# Shaping a minibinder against a bacterial CsbD-like protein

The surface this binder covers has two characters. At one end, a tyrosine and a short loop offer nonpolar side chains and exposed backbone. Beside them runs a helix lined with aspartates and glutamates, with a few arginines around the edges of the site. The target is a bacterial CsbD-like domain-containing protein, and the binder is a 71-residue miniprotein that meets it with two helices.

Target sequence: MNWDRIEGNWKQFRGKVRERWGRLTDDDLDVINGNRQQLAGKLQENYGIAKDAADDEIEEFCRDIRDVQVNPKM

Starting binder: SEEEKHRIAVEFYRNFVERQKKRVARLRAAVRYYKETGEDREMYRRVLRAYKKAVRRLKKNIRRLRELLAQ

The predicted pose of the binder on its target:
């Protein structure tokens, strides 16, 4: 799954992000708002990890959720 | 606190390294499959490249974990 699809469907993926990274607050998720670089920044802040580790973690997340059904609002 | 942030980072890297080991194992199996069958040379090259990248990433993150634990 590429990030553009996650960004465009943020409301549906927000719960998966919270489940994956439990230290992220609801305020953090609001700031992130589907932006990959914002997510990376929040991971660095909340987990004390380097940027490349955050990027690697996000890449793994995208691989793990490739089977998630997108439920567009109709 | 700094001590809590250190513990959080160590836990993160430990979990991340374990997942990366599993991915490396899966990629190694895929490399072996395409090498032995010879059915798809392009897929073999893609999987081999992914495997090499995954190994480099794993080694780097193991080193980072060791550095954190040495603090």
């Amino acid at each position: 799954m590429n990030w553009d699809r996650i960004e465009g469907n943020w409301k549906q993926f927000r719960g998966k992000v919270r489940e994956r990274w439990g230290r992220l607050t609801d305020d953090d998720l609001d700031v992130i708002n589907g932006n990959r670089q914002q997510l990376a920044g929040k991971l660095q802040e909340n987990y004390g990890i380097a940027k490349d580790a955050a990027d690697d973690e996000i890449e793994e997340f995208c691989r793990d959720i490739r089977d998630v059904q997108v439920n567009p609002k109709m | 606190s700094e001590e809590e942030k250190h513990r959080i980072a160590v836990e993160f890297y430990r979990n991340f390294v374990e997942r990366q080991k599993k991915r490396v194992a899966r990629l190694r199996a895929a490399v072996r499959y395409y090498k032995e069958t010879g059915e798809d040379r392009e897929m073999y090259r893609r999987v081999l490249r992914a495997y090499k990248k995954a190994v480099r990433r794993l080694k780097k993150n193991i080193r980072r974990l060791r550095e954190l634990l040495a603090q």

The structures and the effects on binding are a prediction model's presumably reasonable guesses, not measurements. Each design is compared with the reference, meaning the best design so far, and every substitution is in the binder.

## R23E

What happens when arginine 23, on the binder's first helix, becomes glutamate?

Prediction: The design ranks worse. The arginine rests against target R63 despite their shared positive charge. Glutamate might seem a natural partner for R63, but it forms no lasting contact with the target, so the lost packing is the likely cost.

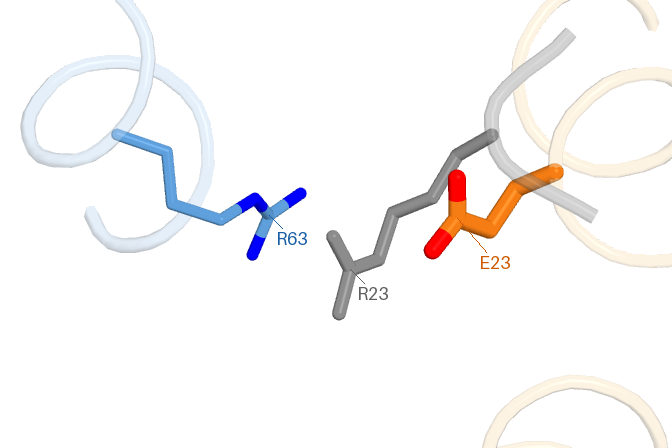
R23E beside target R63, with the old side chain in gray, the new one in orange and the target residue in blue. Dashes in these pictures mark polar contacts in a single prediction; the discussion ignores those that don't recur across predictions.

## R23Y

How does tyrosine fare at the same position?

Prediction: This substitution is predicted to be harmless, ranking about level with the reference, which stays unchanged. Tyrosine still lies against target R63 and removes the pairing of like charges. Together with the glutamate result, this suggests that contact with R63 matters more here than charge.

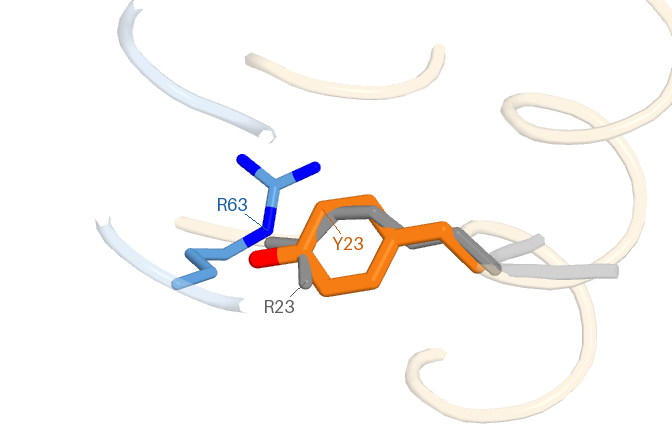
R23Y beside target R63.

## Y13F

What if tyrosine 13, on the binder's first helix, loses its hydroxyl to become phenylalanine?

Prediction: It ranks far worse. Tyrosine sits against target I49 and A53 and hydrogen-bonds to the backbone of A50 in the loop. Phenylalanine keeps only the A53 contact. The binder also shifts, gaining salt bridges to target D67 while binder R57 lets go of target D56. The hydroxyl probably helps hold the binder in register.

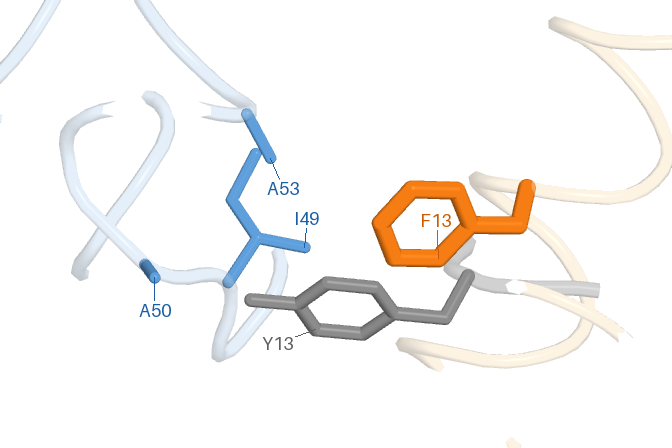
Y13F with target I49, A50 and A53.

## A9L

What comes of enlarging alanine 9, on the first helix, to leucine?

Prediction: The change is predicted to be very harmful. Alanine only grazes target Y47 and G48, and with leucine the binder can no longer be placed with confidence. There may be too little room beside the loop for a larger side chain.

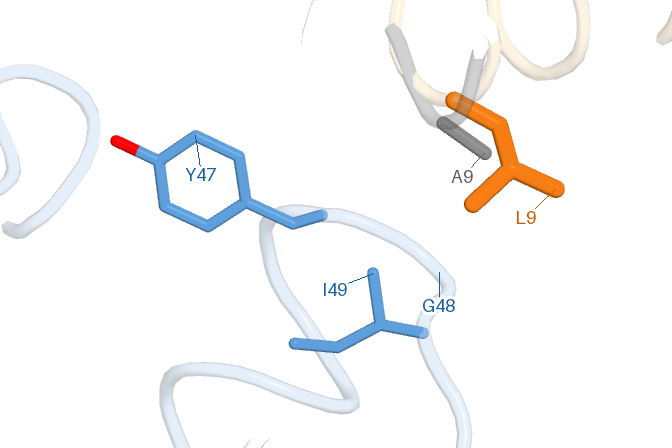
A9L with target Y47, G48 and I49.

## Y13N

How does asparagine, small and polar, compare with the binder's tyrosine 13?

Prediction: Asparagine ranks worse. It just brushes target I49, losing both the packing on A53 and the bond to the A50 backbone, while binder R64 comes to rest on target A53. It is probably too short to stand in for tyrosine. The contacts do not settle why it costs less than phenylalanine.

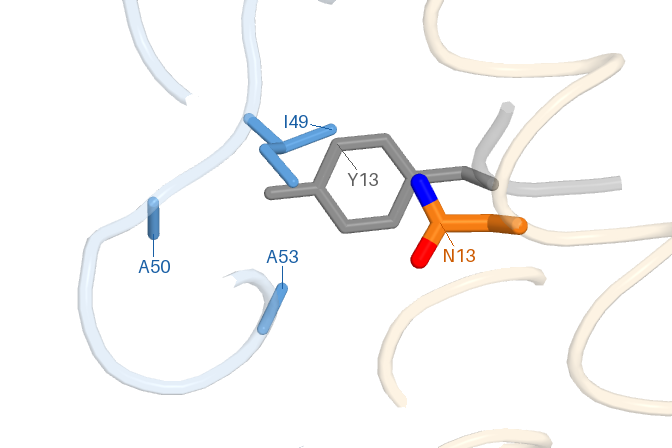
Y13N with target I49, A50 and A53.

## I8E and A9L

What happens on the first helix when isoleucine 8 becomes glutamate and alanine 9 becomes leucine?

Prediction: The pair ranks far worse. Isoleucine had nestled against the target's R23 and Y47, and now no reliable arrangement of the complex emerges. Glutamate offers less nonpolar surface for that packing, but A9L alone already has this effect, so the share due to I8E is unknown.

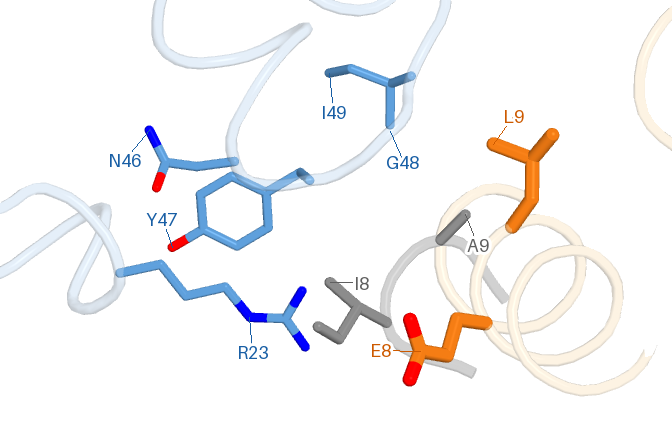
I8E and A9L with target R23, N46, Y47, G48 and I49.

## R64N

What is the effect of replacing arginine 64, on the binder's second helix, with asparagine?

Prediction: The ranking hardly moves, and the reference keeps its arginine. The salt bridge to target D52 disappears, while a backbone hydrogen bond forms between binder A9 and target Y47. The bridge seems dispensable, perhaps because binder K60 also pairs with D52.

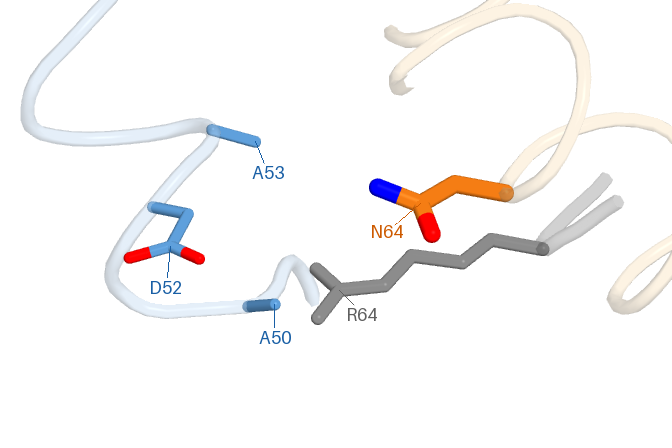
R64N with target A50, D52 and A53.

## F16N

What if phenylalanine 16, on the first helix, becomes asparagine?

Prediction: The swap is predicted to be harmless but brings no gain, so it is not kept. The ring had lain across target D56, E57 and E60. Asparagine instead hydrogen-bonds to E57, while binder Q20 bonds to target E60 and binder R23 pairs with target D67. On such an acidic surface, polar contacts may make up for the lost packing.

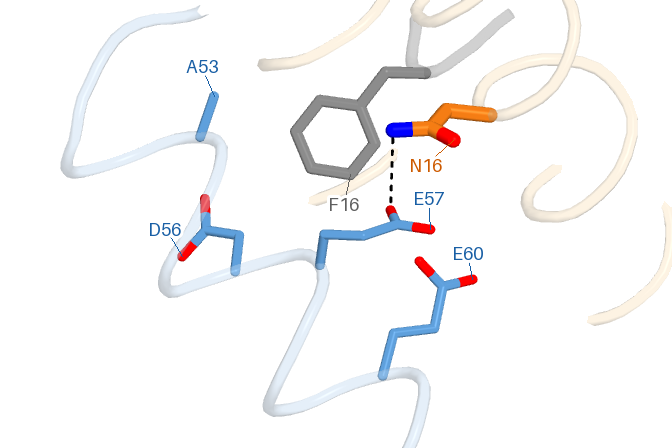
F16N with target A53, D56, E57 and E60.

## K60R

What does exchanging lysine 60 for arginine do on the second helix?

Prediction: This design ranks far better and becomes the reference. Lysine forms a salt bridge only with target D52. Arginine keeps that bridge, presses against D52 and reaches target D56 as well. The charge is the same, so the gain likely comes from arginine's broad guanidinium group, which can span aspartates one helical turn apart.

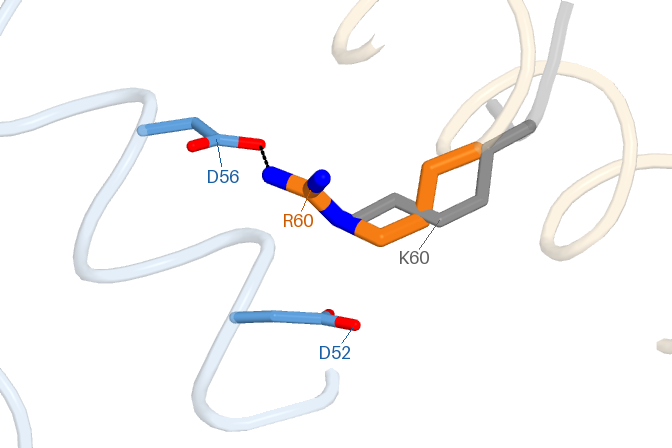
K60R with target D52 and D56.

## R57H

With R60 in place, what if the binder's arginine 57, one turn away, becomes histidine?

Prediction: Histidine is predicted to be helpful and joins R60 in the reference. Arginine had formed salt bridges with target D56 and E59, but it also lay near the positive target R63. Histidine simply rests on D56 and hydrogen-bonds to it. A compact, mostly neutral side chain may serve better because it holds D56 without repelling R63.

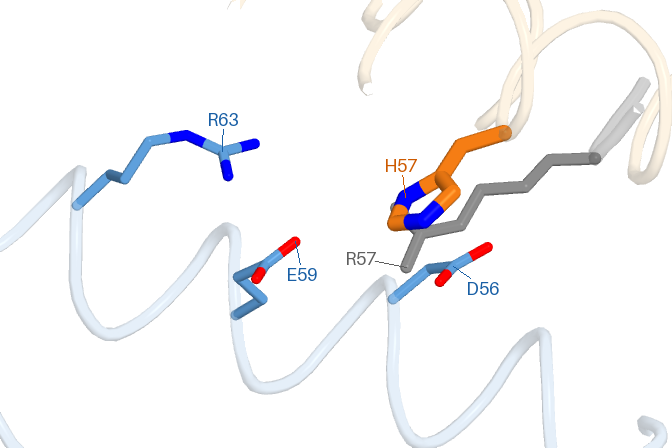
R57H with target D56, E59 and R63.

## I8E and Y13I

How does the binder respond to glutamate at position 8 together with isoleucine at position 13?

Prediction: The combination is predicted to be very harmful. Binder I8 had covered target R23 and Y47, and binder Y13 had engaged target I49, A50 and A53. With both replaced, the binder's placement becomes uncertain. Glutamate puts a charge where a nonpolar side chain sat, and isoleucine has no hydroxyl to offer the loop. Either or both could be responsible.

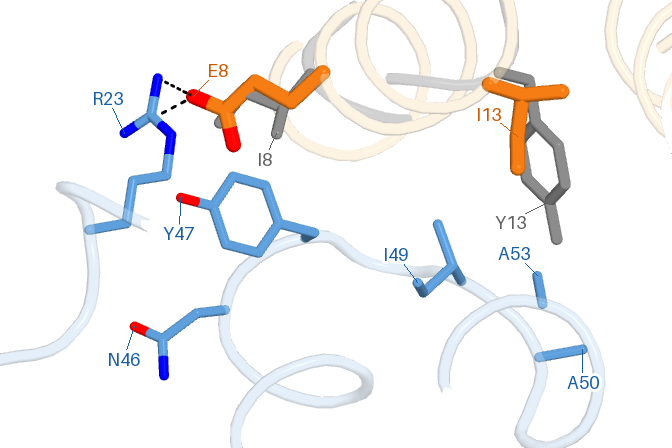
I8E and Y13I with target R23, N46, Y47, I49, A50 and A53.

## Y13R

What about arginine in place of the binder's tyrosine 13?

Prediction: It ranks worse than the reference. The long side chain preserves packing against target I49 and A53 and adds a salt bridge to D56, but the bond to the A50 backbone is gone. Some other contacts also lapse, including binder F16 with target E57. Phenylalanine, asparagine and arginine all lack that backbone bond, making it the likeliest reason tyrosine is preferred.

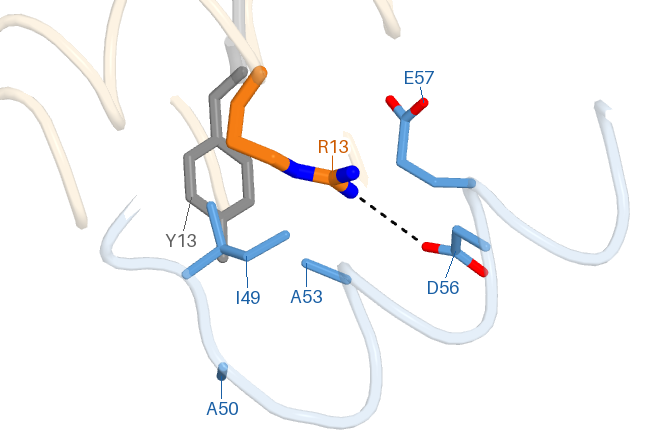
Y13R with target I49, A50, A53, D56 and E57.

## F16L and R23Y

What happens when the first helix takes leucine at position 16 and tyrosine at position 23?

Prediction: Together they rank better, and both are carried forward. Leucine lies against target A53, D56 and E57, trading phenylalanine's E60 contact for the nonpolar A53. Tyrosine maintains the contact with target R63. Nearby, binder Q20 settles against target E60, and binder R19 moves a salt bridge from target E60 to D64.

R23Y made little difference alone, which hints at a role for leucine. That comparison used an earlier reference, however, so the gain belongs to the pair.

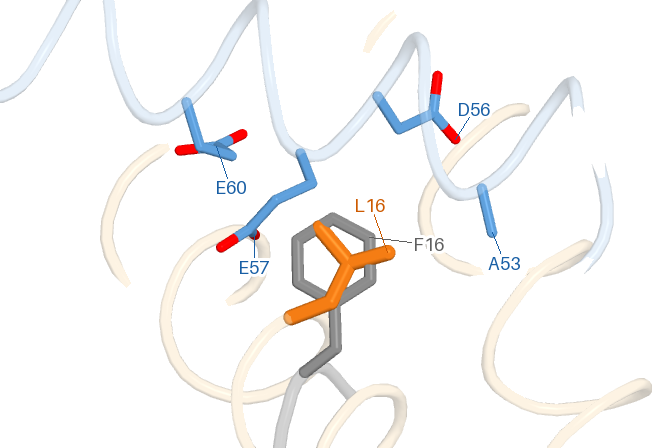
F16L with target A53, D56, E57 and E60.

## N61R

What follows if asparagine 61, on the second helix, becomes arginine?

Prediction: The design ranks far worse. Asparagine hydrogen-bonds to target D56, and arginine replaces this with packing and a salt bridge. Meanwhile, binder L16 loses D56, and binder R19 leaves target R20 and D64 to pair with E60. Binder H57 and R60 already engage D56, so another large side chain may crowd its neighbors.

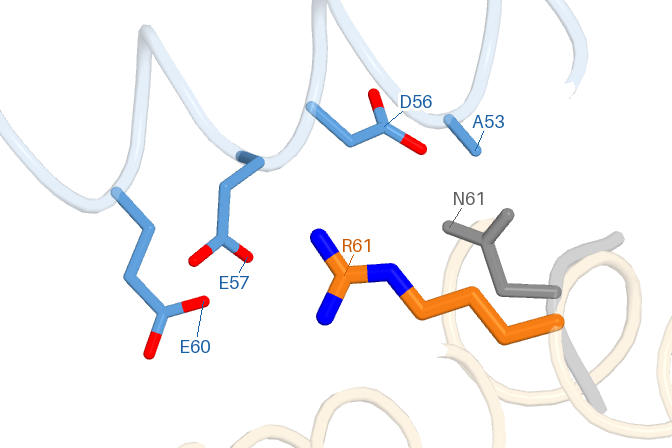
N61R with target A53, D56, E57 and E60.

## A9L and H57R

How does leucine at binder position 9 fare alongside a return to arginine at position 57?

Prediction: These substitutions are predicted to be harmful together. Leucine reaches target I49, while binder Y13 loses both I49 and its bond to the A50 backbone, as though pushed aside. Arginine regains its salt bridge to target D56 but again sits near target R63. Earlier designs suggest that each contributes, though this one cannot separate them.

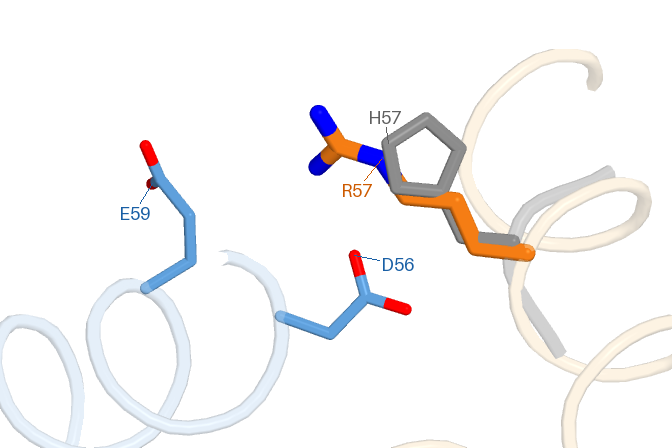
H57R with target D56 and E59.

## I8V

What if the binder's isoleucine 8 is shortened to valine?

Prediction: Valine ranks about the same, and the reference keeps isoleucine. Both side chains sit against the target's R23 and Y47, so a slightly smaller nonpolar group appears to be enough.

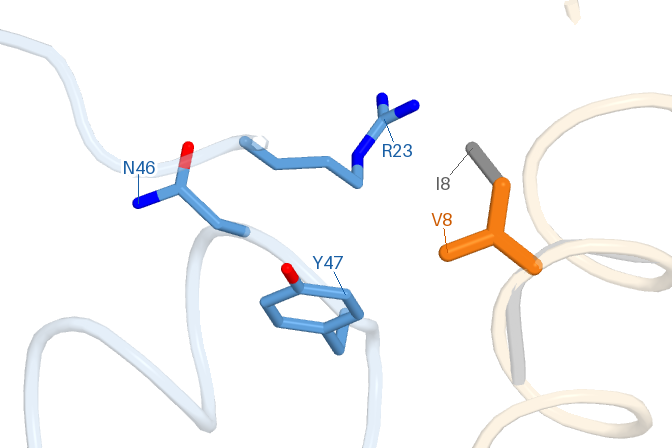
I8V with target R23, N46 and Y47.

## L16V

And what if the binder's leucine 16 is shortened to valine?

Prediction: Here valine is predicted to be very harmful. It touches target E57 but no longer A53 or D56. The binder shifts, and despite new polar contacts with target E59 and E60, its Y13 loses the bond to target A50 and its R19 the bridge to target D64.

Size alone is an unlikely explanation, since asparagine was tolerated in an earlier reference. Valine branches close to the backbone, which suits a helix less well, and it offers neither leucine's reach nor asparagine's hydrogen bond.

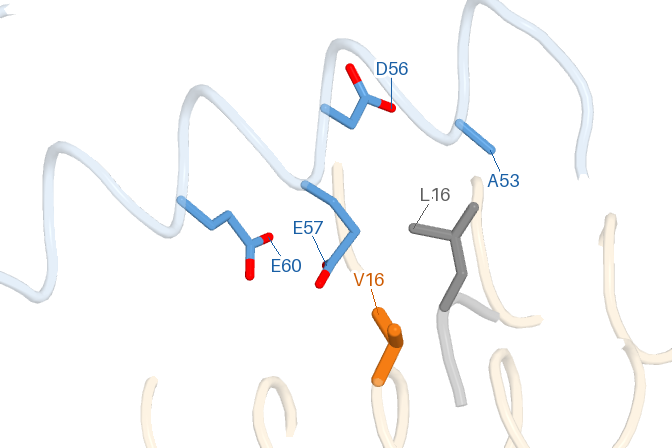
L16V with target A53, D56, E57 and E60.

## The resulting binder

The best design carries F16L, R23Y, R57H and K60R. It ranks far better than the start, and its interface is predicted with confidence.

Final binder: SEEEKHRIAVEFYRNLVERQKKYVARLRAAVRYYKETGEDREMYRRVLRAYKKAVRHLKRNIRRLRELLAQ

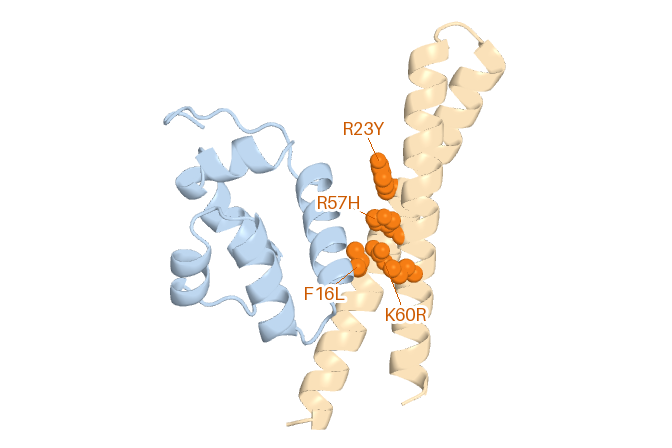
The final complex, with the target in pale blue, the binder in pale orange and the side chains that differ from the start as orange spheres.

## What this target wants from a binder

At the target's loop, the predictions favor tyrosine at binder position 13, packed against target I49 and A53 and bonded to the A50 backbone. Beside it they favor a small residue at position 9 and a nonpolar one, isoleucine or valine, at position 8. Binder F12 covers target Y47, I49 and E57, though it was never varied.

Along the acidic helix, they favor arginine at binder position 60 to span target D52 and D56, with compact hydrogen-bonding partners for D56 around it: histidine at 57 and asparagine at 61. Leucine at binder position 16 and tyrosine at 23 do well together, with the latter resting on target R63. The salt bridge from binder position 64 appears optional.

The predictions argue against replacing binder Y13, adding bulk at position 9, or placing valine at 16, glutamate at 23 or arginine at 61. Glutamate at 8 is suspect, but was never tried alone. Acidic as this surface is, a new salt bridge appears to help only when it leaves the neighboring packing and the hydrogen bond to the loop intact.